The target was argininosuccinate lyase from Devosia, possibly a single domain of it: MNTIIKGGAAALVLLGSALPVAAEDVYFTLYNESNRSLHYFYASPSNSTSWGPDLLRGGYTLRAGYNGTVTIADDSTECYYDFKFIMGDRSETVVNEINICDLGSYTIYD

The starting binder was an antibody Fv, numbered here sequentially along each chain: VH: QVQLQQSGAELVKPGASVKISCKASGYTFTRYFMNWVKQRPGKGLEWIGQIYPEEDEINYNGKFKGKATLTADKSSSTAYMQFSSLTSEDSAVYFCARLPLKPEDTEAYWGQGTTLTVSS VL: DIQMTQTTSSLSASLGDRVSISCRASQDISNELNWYQQKPDGTVKLLIHYASNLASGVPSRFSGSGFGTDYSLTITNLEQEDIATYFCQQGKKLPLTFGAGTKLEIK

Structure prediction before any mutation:
């Protein structure tokens, strides 16, 4: 996070120049309000044919009733993503075309 | 080096109970499912169940529910499988294994197997 | 439960041969298919994960292919050390299930 650059000009319009728009990391809070632990989470642009790596990394899980911050840092400028959730019992849910550019949080239900 | 070291062979009578151990080393034991697999001659491989030690999250094959009990001791990095009410159908080699469950997994690890013989 | 079928229970081949072992799932498993080698001494190792990805330390003469319900393991330039039983295993749904195995012998 580069707070100094953003503080010097408006919302990366801060400098008022015709600078190229760079892809920014996206952050949101993921809530697990299901009765199962989330073991694997994949997210990729909806126009992509591949999922990329597990965002929970290192064997971490998101337990039932807990929340955590997700970072999407794939250098894409796309706003619409598909999500894939895999629970500890291998049950899978795919949700298509989530607008992550407007997303503050996302909640998994049973 | 990752190693799964299982307890030794068991010879038991019908109706007895047995507890087989699997000690893991060389990786973070608590953050991977430990799987248990049965192999009888001519019967192939049967998945018994798995335990995720960090959370004691257990999934059983329905065929073994009530027969096998999976536990884990995080402090010793050891998984256990206990059988009750043994019959001759339980005679087999039993493996513990860490199996690859996502596309980026490139590794699996199997214990050496524990032979269980149930004989009157 | 997802049933895994290896129709060939044993296979006999010569050194240097190319052999293929088939595995069929009873439903789509989306490439969540592993291949294992079990040597005569009972030791088991991973050869292929996720249908086609070669496991660490496995010679490139092993390869995996397929999609959907139909998968294959291919061994080229067969060597003596390849005497083993080969199992497929699906990871798509619990219970995890294995094929019955294909025993490879060298004649």
């Amino acid at each position: 996070m580069n707070t100094i650059i953003k503080g010097g000009a408006a919302a990366l319009v801060l400098l008022g120049s015709a600078l190229p728009v760079a892809a920014e990391d996206v952050y949101f809070t993921l809530y697990n309000e299901s009765n199962r632990s989330l073991h694997y989470f994949y997210a990729s642009p909806s126009n992509s044919t591949s999922w990329g790596p597990d965002l929970l990394r290192g064997g971490y899980t998101l337990r039932a009733g807990y929340n955590g911050t997700v970072t999407i840092a794939d250098d894409s400028t796309e706003c619409y993503y598909d999500f894939k959730f895999i629970m500890g019992d291998r049950s899978e849910t795919v949700v298509n075309e989530i607008n992550i550019c407007d997303l503050g949080s996302y909640t998994i239900y049973d | 080096q990752v190693q799964l070291q299982q307890s030794g062979a068991e010879l038991v009578k019908p109706g007895a109970s047995v507890k087989i151990s699997c000690k893991a080393s060389g990786y973070t034991f608590t953050r991977y499912f430990m799987n248990w697999v049965k192999q009888r001659p001519g019967k192939g491989l049967e998945w018994i169940g798995q335990i995720y030690p960090e959370e004691d999250e257990i999934n059983y094959n329905g065929k073994f529910k009530g027969k096998a009990t999976l536990t884990a001791d995080k402090s010793s990095s050891t998984a256990y499988m206990q059988f009750s009410s043994l019959t001759s159908e339980d005679s087999a080699v039993y493996f513990c294994a860490r199996l690859p469950l996502k596309p980026e997994d490139t590794e699996a690890y199997w214990g050496q197997g524990t032979t269980l013989t149930v004989s009157s | 439960d997802i049933q895994m079928t290896q129709t060939t229970s044993s296979l006999s081949a010569s050194l240097g041969d190319r052999v293929s072992i088939s595995c069929r799932a009873s439903q789509d498993i989306s490439n969540e298919l592993n291949w294992y080698q079990q040597k005569p001494d009972g030791t088991v190792k991973l050869l292929i994960h996720y249908a086609s990805n070669l496991a660490s330390g496995v010679p490139s003469r092993f390869s995996g292919s397929g999609f959907g319900t139909d998968y294959s393991l291919t061994i080229t330039n067969l060597e003596q050390e390849d005497i083993a039983t080969y199992f497929c295993q699906q990871g798509k749904k619990l219970p995890l299930t294995f094929g019955a195995g294909t025993k490879l012998e060298i004649k």

All structures and changes in binding were computed by prediction, and none was measured in the laboratory.

The first mutant combined heavy-chain Pro103 to Met with light-chain Lys92 to Asp, and the predicted effect was strongly negative. Pro103 had only grazed target Tyr42, while Lys92 had formed a salt bridge with target Glu92. Neither replacement held a steady contact, and the binder shifted, losing hydrogen bonds to target Asp54, Gly88 and Arg90. Charge reversal beside a glutamate and a loosened CDR-H3 were both plausible causes.

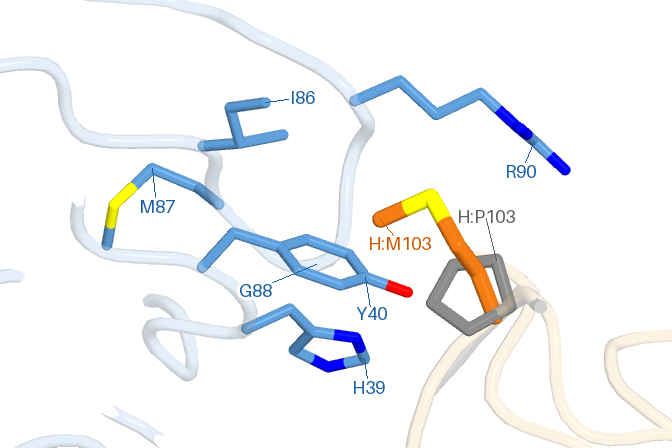
Heavy-chain Pro103 to Met near target Tyr40, Ile86 and Arg90, with the old binder laid onto the new pose (old side chain gray, new orange, target residues blue). Throughout, dashed lines are the polar contacts of just the one model drawn; the description keeps to bonds found in a majority of the models.

Heavy-chain Arg31 to Gly, paired with light-chain Leu94 to Phe, was heavily disfavored by the calculation. In the starting design, Arg31 in CDR-H1 had lain against target Gly59 and Tyr60, hydrogen-bonding to the latter, and Leu94 in CDR-L3 had rested on target Asp89 and Arg90. The mutant could not be placed reliably, so lost contact at one site could not be distinguished from crowding at the other.

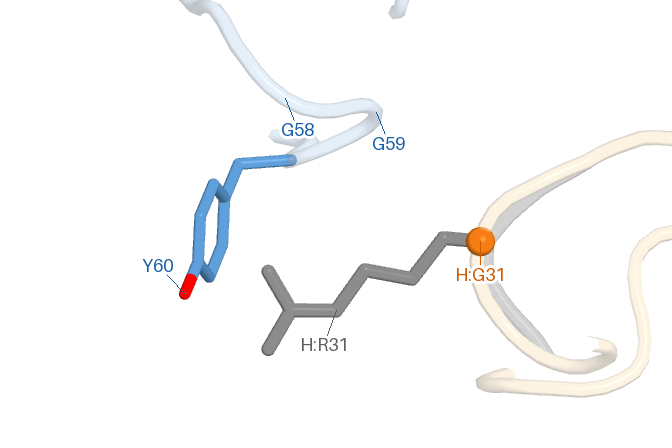
Heavy-chain Arg31 to Gly, laid onto the earlier pose beside target Gly58, Gly59 and Tyr60.

Changing heavy-chain Phe33 to Asn and Leu101 to Ile was predicted to be severely damaging. The Phe33 ring in CDR-H1 had covered target His39 and Gly88, and the backbone of Leu101 in CDR-H3 had hydrogen-bonded to target Arg90. No dependable model of the complex emerged. Asparagine offers less nonpolar surface and isoleucine branches close to the backbone, so either might have disturbed the fit.

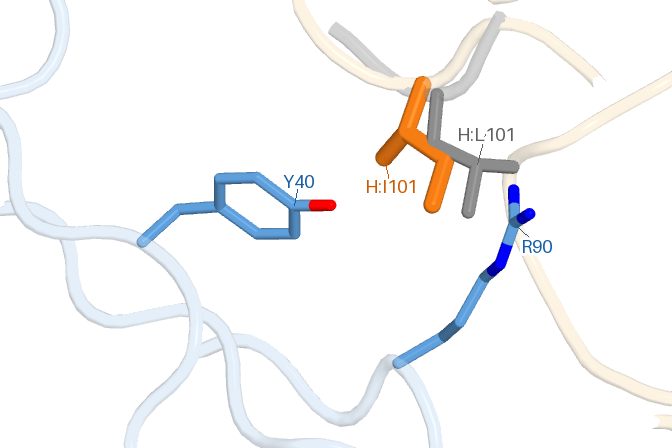
Heavy-chain Leu101 to Ile with target Tyr40 and Arg90.

For light-chain Leu94 to Pro alone, the predicted effect was sharply negative. The leucine's packing against target Asp89 and Arg90 gave way to an uncertain binding arrangement. Proline has less reach and restricts the backbone. Together with the earlier phenylalanine mutant, this suggested a need for leucine's particular shape.

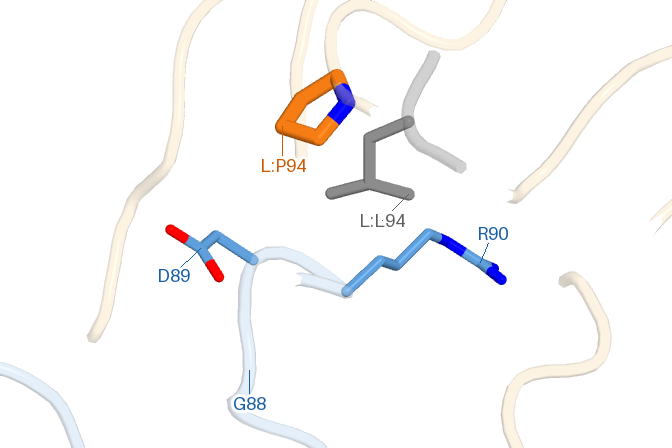
Light-chain Leu94 to Pro with target Gly88, Asp89 and Arg90.

The calculation strongly disfavored heavy-chain Glu55 to Asp together with light-chain Lys92 to Val. Glu55 in CDR-H2 had hydrogen-bonded to target Ser37 and Thr61 and formed a salt bridge with target Arg63. Aspartate kept the charge but shortened the reach, while valine removed the positive partner of target Glu92. Without a trustworthy pose, neither mutation could be singled out.

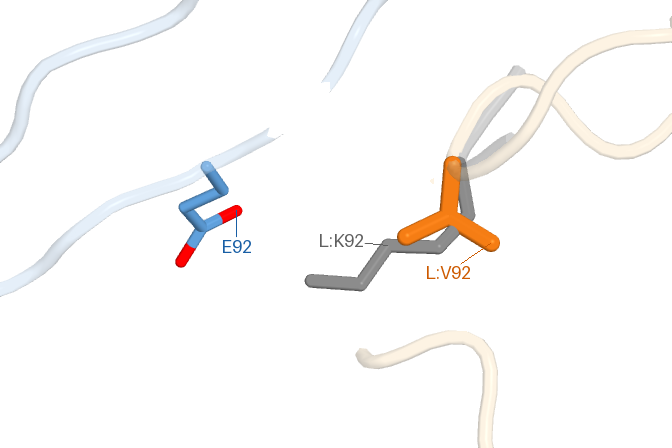
Light-chain Lys92 to Val, laid onto the earlier pose near target Glu92.

Heavy-chain Asn59 to Tyr with Leu101 to Phe was predicted to be advantageous, and this mutant replaced the starting design as the running best. Asn59 in CDR-H2 had offered a hydrogen bond to the backbone of target Gly88, whereas tyrosine lay against Gly88 and Asp89 and bonded to the Asp89 backbone. Phe101 spread across target His39, Tyr40, Ile86, Gly88 and Arg90, where leucine had supplied just a backbone bond.

Nearby, heavy-chain Gln50 and Pro100 gained hydrogen bonds to target Gly88 and Arg90, respectively, and light-chain Leu96 settled against that arginine. Broader packing apparently outweighed the loss of salt bridges to target Arg63 and Arg90, although the two rings' shares were not separated.

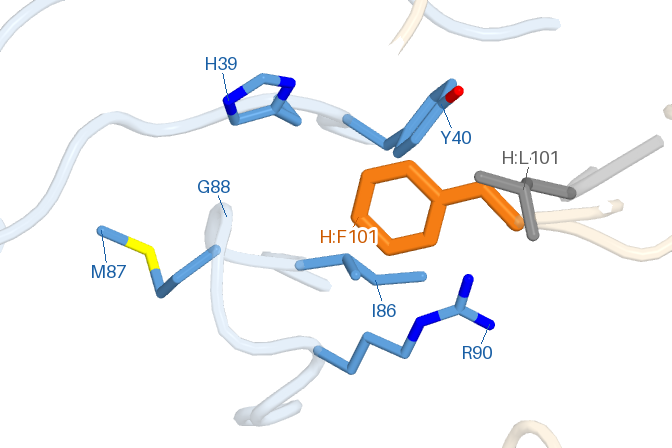
Heavy-chain Leu101 to Phe among target His39, Tyr40, Ile86, Gly88 and Arg90.

On this background, heavy-chain Arg31 to Asn plus Lys102 to Leu was predicted to be tolerated, leaving the running best unchanged. Asn31 still met target Gly59 but no longer Tyr60. Leu102 in CDR-H3 gave up lysine's salt bridge with target Asp54 and only brushed Tyr40 and Ile86. Perhaps in compensation, heavy-chain Phe101 gained a backbone hydrogen bond to target Tyr40, and heavy-chain Pro103 packed against target Tyr40 and Tyr42.

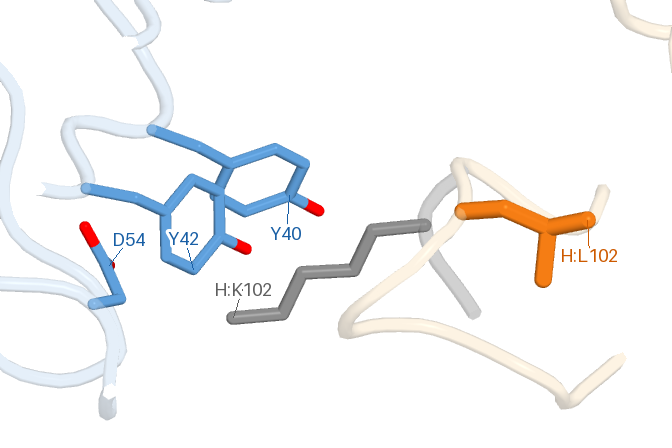
Heavy-chain Lys102 to Leu with target Tyr40, Tyr42 and Asp54.

Heavy-chain Phe33 to Leu had a negative predicted effect. Where the ring had covered target His39 and Gly88, leucine made only glancing contact with His39 and Arg90. Heavy-chain Glu57 also left target His39 for Ser37. Hydrophobicity alone seemed insufficient here, probably because a flat ring fits a histidine and an exposed stretch of backbone more closely.

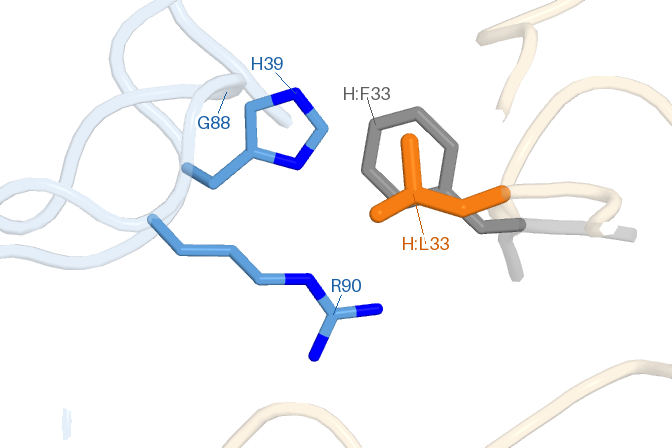
Heavy-chain Phe33 to Leu with target His39, Gly88 and Arg90.

Heavy-chain Glu57 to Tyr was disfavored by the calculation. This CDR-H2 glutamate had packed against and hydrogen-bonded to target His39, while tyrosine lay against target Arg36 and Ser37 with no such bond. The site appeared to value a hydrogen-bond acceptor like the carboxylate over added aromatic surface.

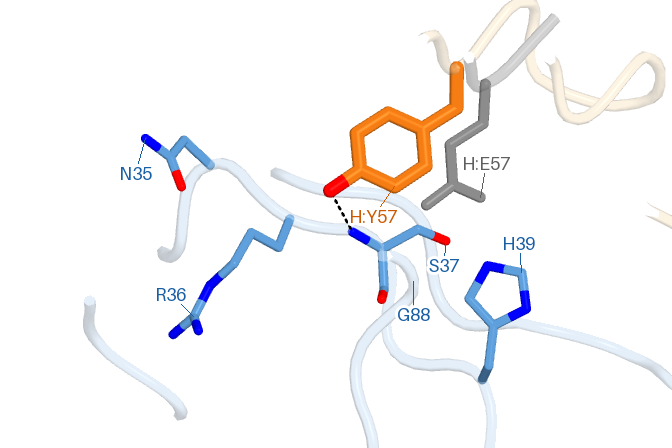
Heavy-chain Glu57 to Tyr with target Arg36, Ser37 and His39.

A mutant carrying heavy-chain Glu57 to Gly and light-chain Leu96 to Val was predicted to be damaging. Glycine abandoned target His39, and the shorter valine in CDR-L3 scarcely reached target Arg90, which also lost its bond to the heavy-chain Pro100 backbone. Both truncations removed contacts, so both may have contributed.

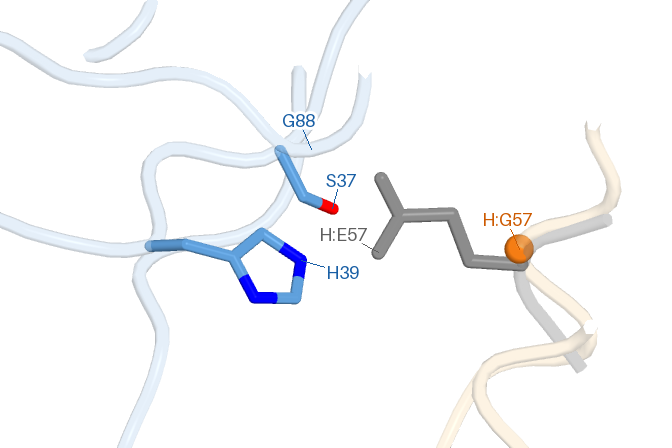
Heavy-chain Glu57 to Gly with target Ser37, His39 and Gly88.

The predicted effect of heavy-chain Phe33 to Gly was negative. Position 33 lost its hold on target His39 and Gly88, and heavy-chain Gln50 lost its bond to that glycine. Heavy-chain Tyr52 picked up contact with target Gly88 while leaving Thr61, a rearrangement that seemingly could not replace the missing ring.

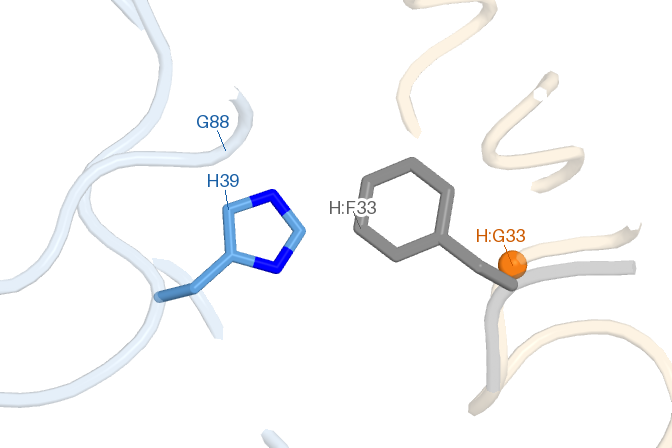
Heavy-chain Phe33 to Gly with target His39 and Gly88.

The calculation disfavored heavy-chain Arg31 to Asp combined with Tyr59 to His. Asp31 kept contact with target Gly59 but lost Tyr60. His59 still lay on target Gly88 and Asp89, without tyrosine's hydrogen bond to the Asp89 backbone. Since Asn31 had shed the same contact in a tolerated mutant, the smaller ring or the new negative charge was the likelier cause.

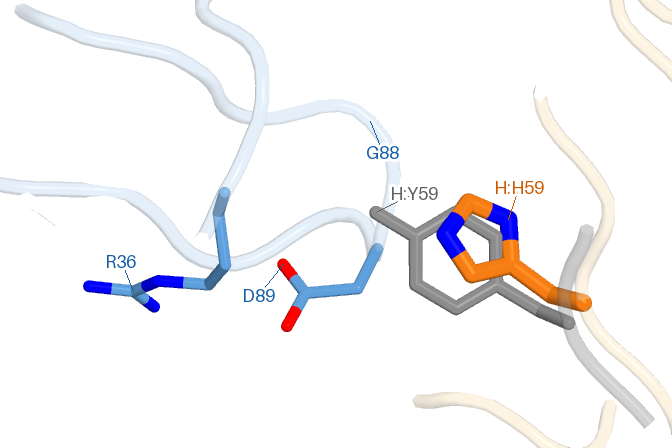
Heavy-chain Tyr59 to His with target Arg36, Gly88 and Asp89.

Heavy-chain Glu55 to Phe had a positive predicted effect and was carried into the running best. Glutamate had hydrogen-bonded to target Ser37 and Thr61 and leaned on Arg63, whereas the ring packed against all three. Its neighbors took up the polar roles, with heavy-chain Tyr52 bonding to target Thr61 and heavy-chain Glu57 switching its bonding from target His39 to Ser37. Read alongside the aspartate mutant, this suggested that reach and surface mattered more than negative charge. Even polar residues, arginine especially, present faces on which a ring can rest.

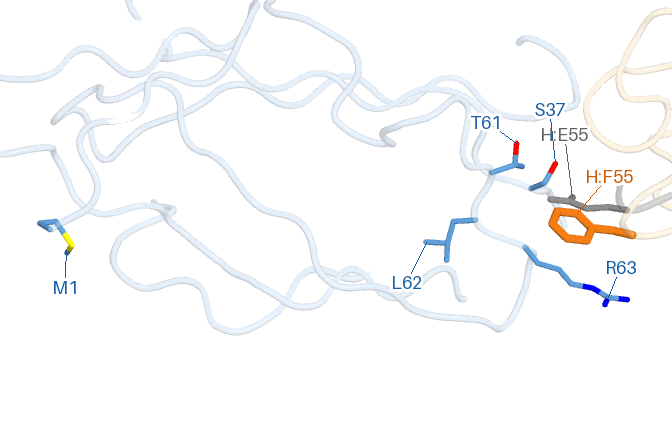
Heavy-chain Glu55 to Phe with target Ser37, Thr61 and Arg63.

Heavy-chain Phe101 to Val was then predicted to be highly damaging. Valine retained contact with target Tyr40 and Arg90 but lost His39 and Gly88, and heavy-chain Lys102 came away from target Ile86. A short, branched side chain probably could not span this patch, supporting a real role for the ring introduced earlier.

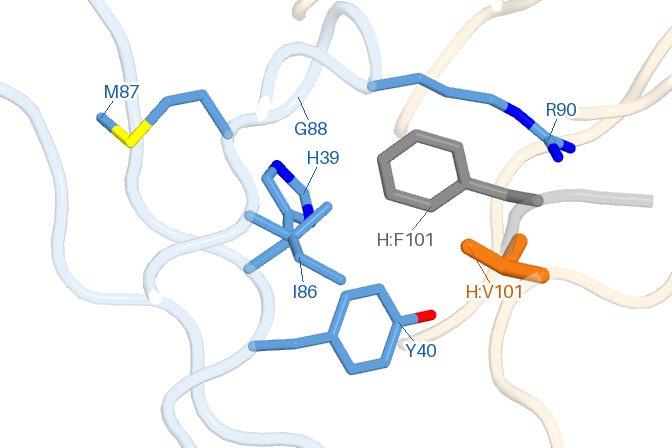
Heavy-chain Phe101 to Val among target His39, Tyr40, Ile86, Gly88 and Arg90.

Heavy-chain Lys102 to Pro was favored by the calculation and joined the running best. Lysine had by then lain along target Ile86, Arg90 and Glu92, with a hydrogen bond to the Arg90 backbone and a salt bridge to Glu92. Proline only skimmed target Tyr40 and Arg90. However, heavy-chain Phe101 gained a backbone bond to target Tyr40, heavy-chain Pro103 settled on target Tyr40 and Tyr42, and a close approach between light-chain Glu32 and target Glu92 disappeared.

The Leu102 mutant had gained the same tyrosine contacts with no net benefit, so these alone did not explain the result. Proline may additionally have stiffened CDR-H3 in a suitable shape.

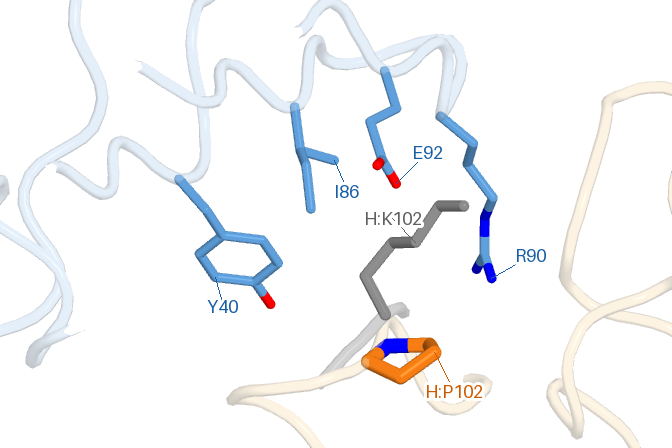
Heavy-chain Lys102 to Pro with target Tyr40, Ile86, Arg90 and Glu92.

With heavy-chain Phe101 to Pro, the predicted effect was strongly negative. Of the ring's contacts with target His39, Tyr40, Ile86, Gly88 and Arg90, only Tyr40 remained, and the backbone hydrogen bond to it was gone. Proline lacks both the ring's breadth and a backbone NH. As with valine, lost coverage was the probable cause.

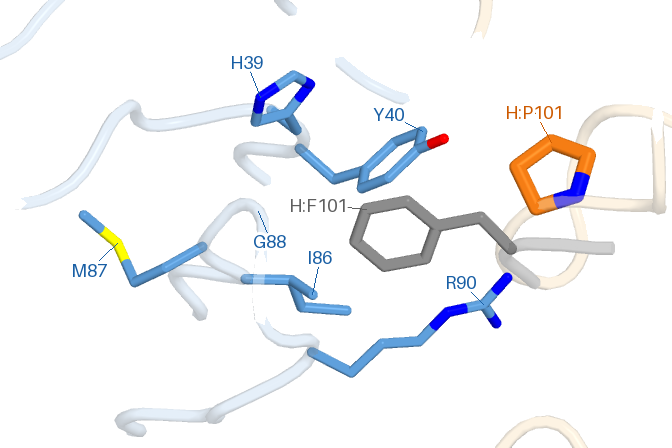
Heavy-chain Phe101 to Pro among target His39, Tyr40, Ile86, Gly88 and Arg90.

Heavy-chain Tyr59 to Trp together with Pro102 to Tyr was predicted to be neutral, and the running best stood. Tryptophan covered target Arg36, Gly88 and Asp89, just as tyrosine did by this stage. Tyr102, like proline, made only faint contact, in its case with target Tyr40 and Ile86, while heavy-chain Phe101 lost touch with target Gly88. The added bulk apparently found little new surface.

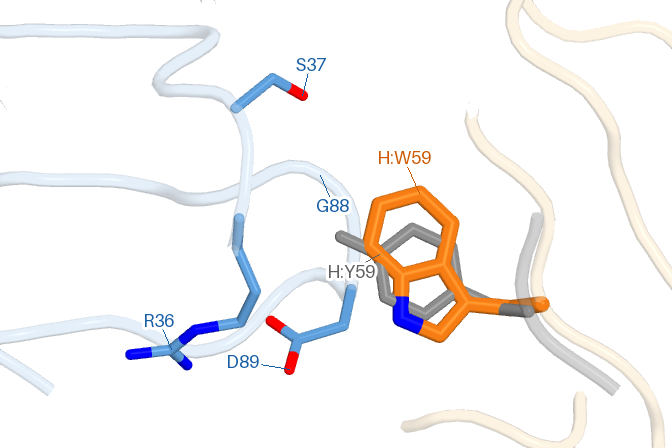
Heavy-chain Tyr59 to Trp with target Arg36, Ser37, Gly88 and Asp89.

The overall best design carried heavy-chain Glu55 to Phe, Asn59 to Tyr, Leu101 to Phe and Lys102 to Pro, with the light chain unchanged. Its interface was modelled with confidence, and the calculation favored it over the start by a large margin.

Its sequence was: VH: QVQLQQSGAELVKPGASVKISCKASGYTFTRYFMNWVKQRPGKGLEWIGQIYPEFDEIYYNGKFKGKATLTADKSSSTAYMQFSSLTSEDSAVYFCARLPFPPEDTEAYWGQGTTLTVSS VL: DIQMTQTTSSLSASLGDRVSISCRASQDISNELNWYQQKPDGTVKLLIHYASNLASGVPSRFSGSGFGTDYSLTITNLEQEDIATYFCQQGKKLPLTFGAGTKLEIK

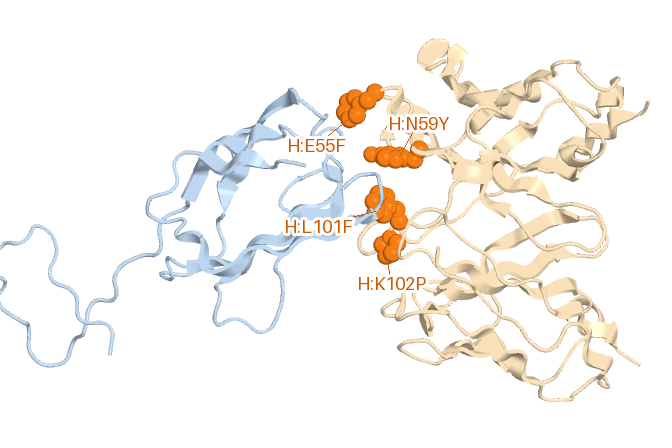
The final complex, with the target pale blue, the binder pale orange and the side chains that differ from the start as orange spheres.

For this target, the predictions favored broad aromatic coverage supported by hydrogen bonds. Heavy-chain Phe101 carried the center, spanning target His39, Tyr40, Ile86, Gly88 and Arg90, with heavy-chain Phe33 also covering target His39 and Gly88. Elsewhere on the heavy chain, they favored phenylalanine at 55 against target Ser37, Thr61 and Arg63, a large ring at 59 over target Gly88 and Asp89, and glutamate at 57 to bond with target Ser37 or His39. Proline was preferred at heavy-chain 102, probably for loop shape, as that position needed little direct contact.

On the light chain, the predictions supported keeping Leu94 and, less certainly, Leu96 against target Arg90, and Lys92, though the latter two were changed only in paired mutations. The main things they warned against were smaller side chains at heavy-chain 33 or 101, proline at light-chain 94, and an aromatic ring in place of heavy-chain Glu57.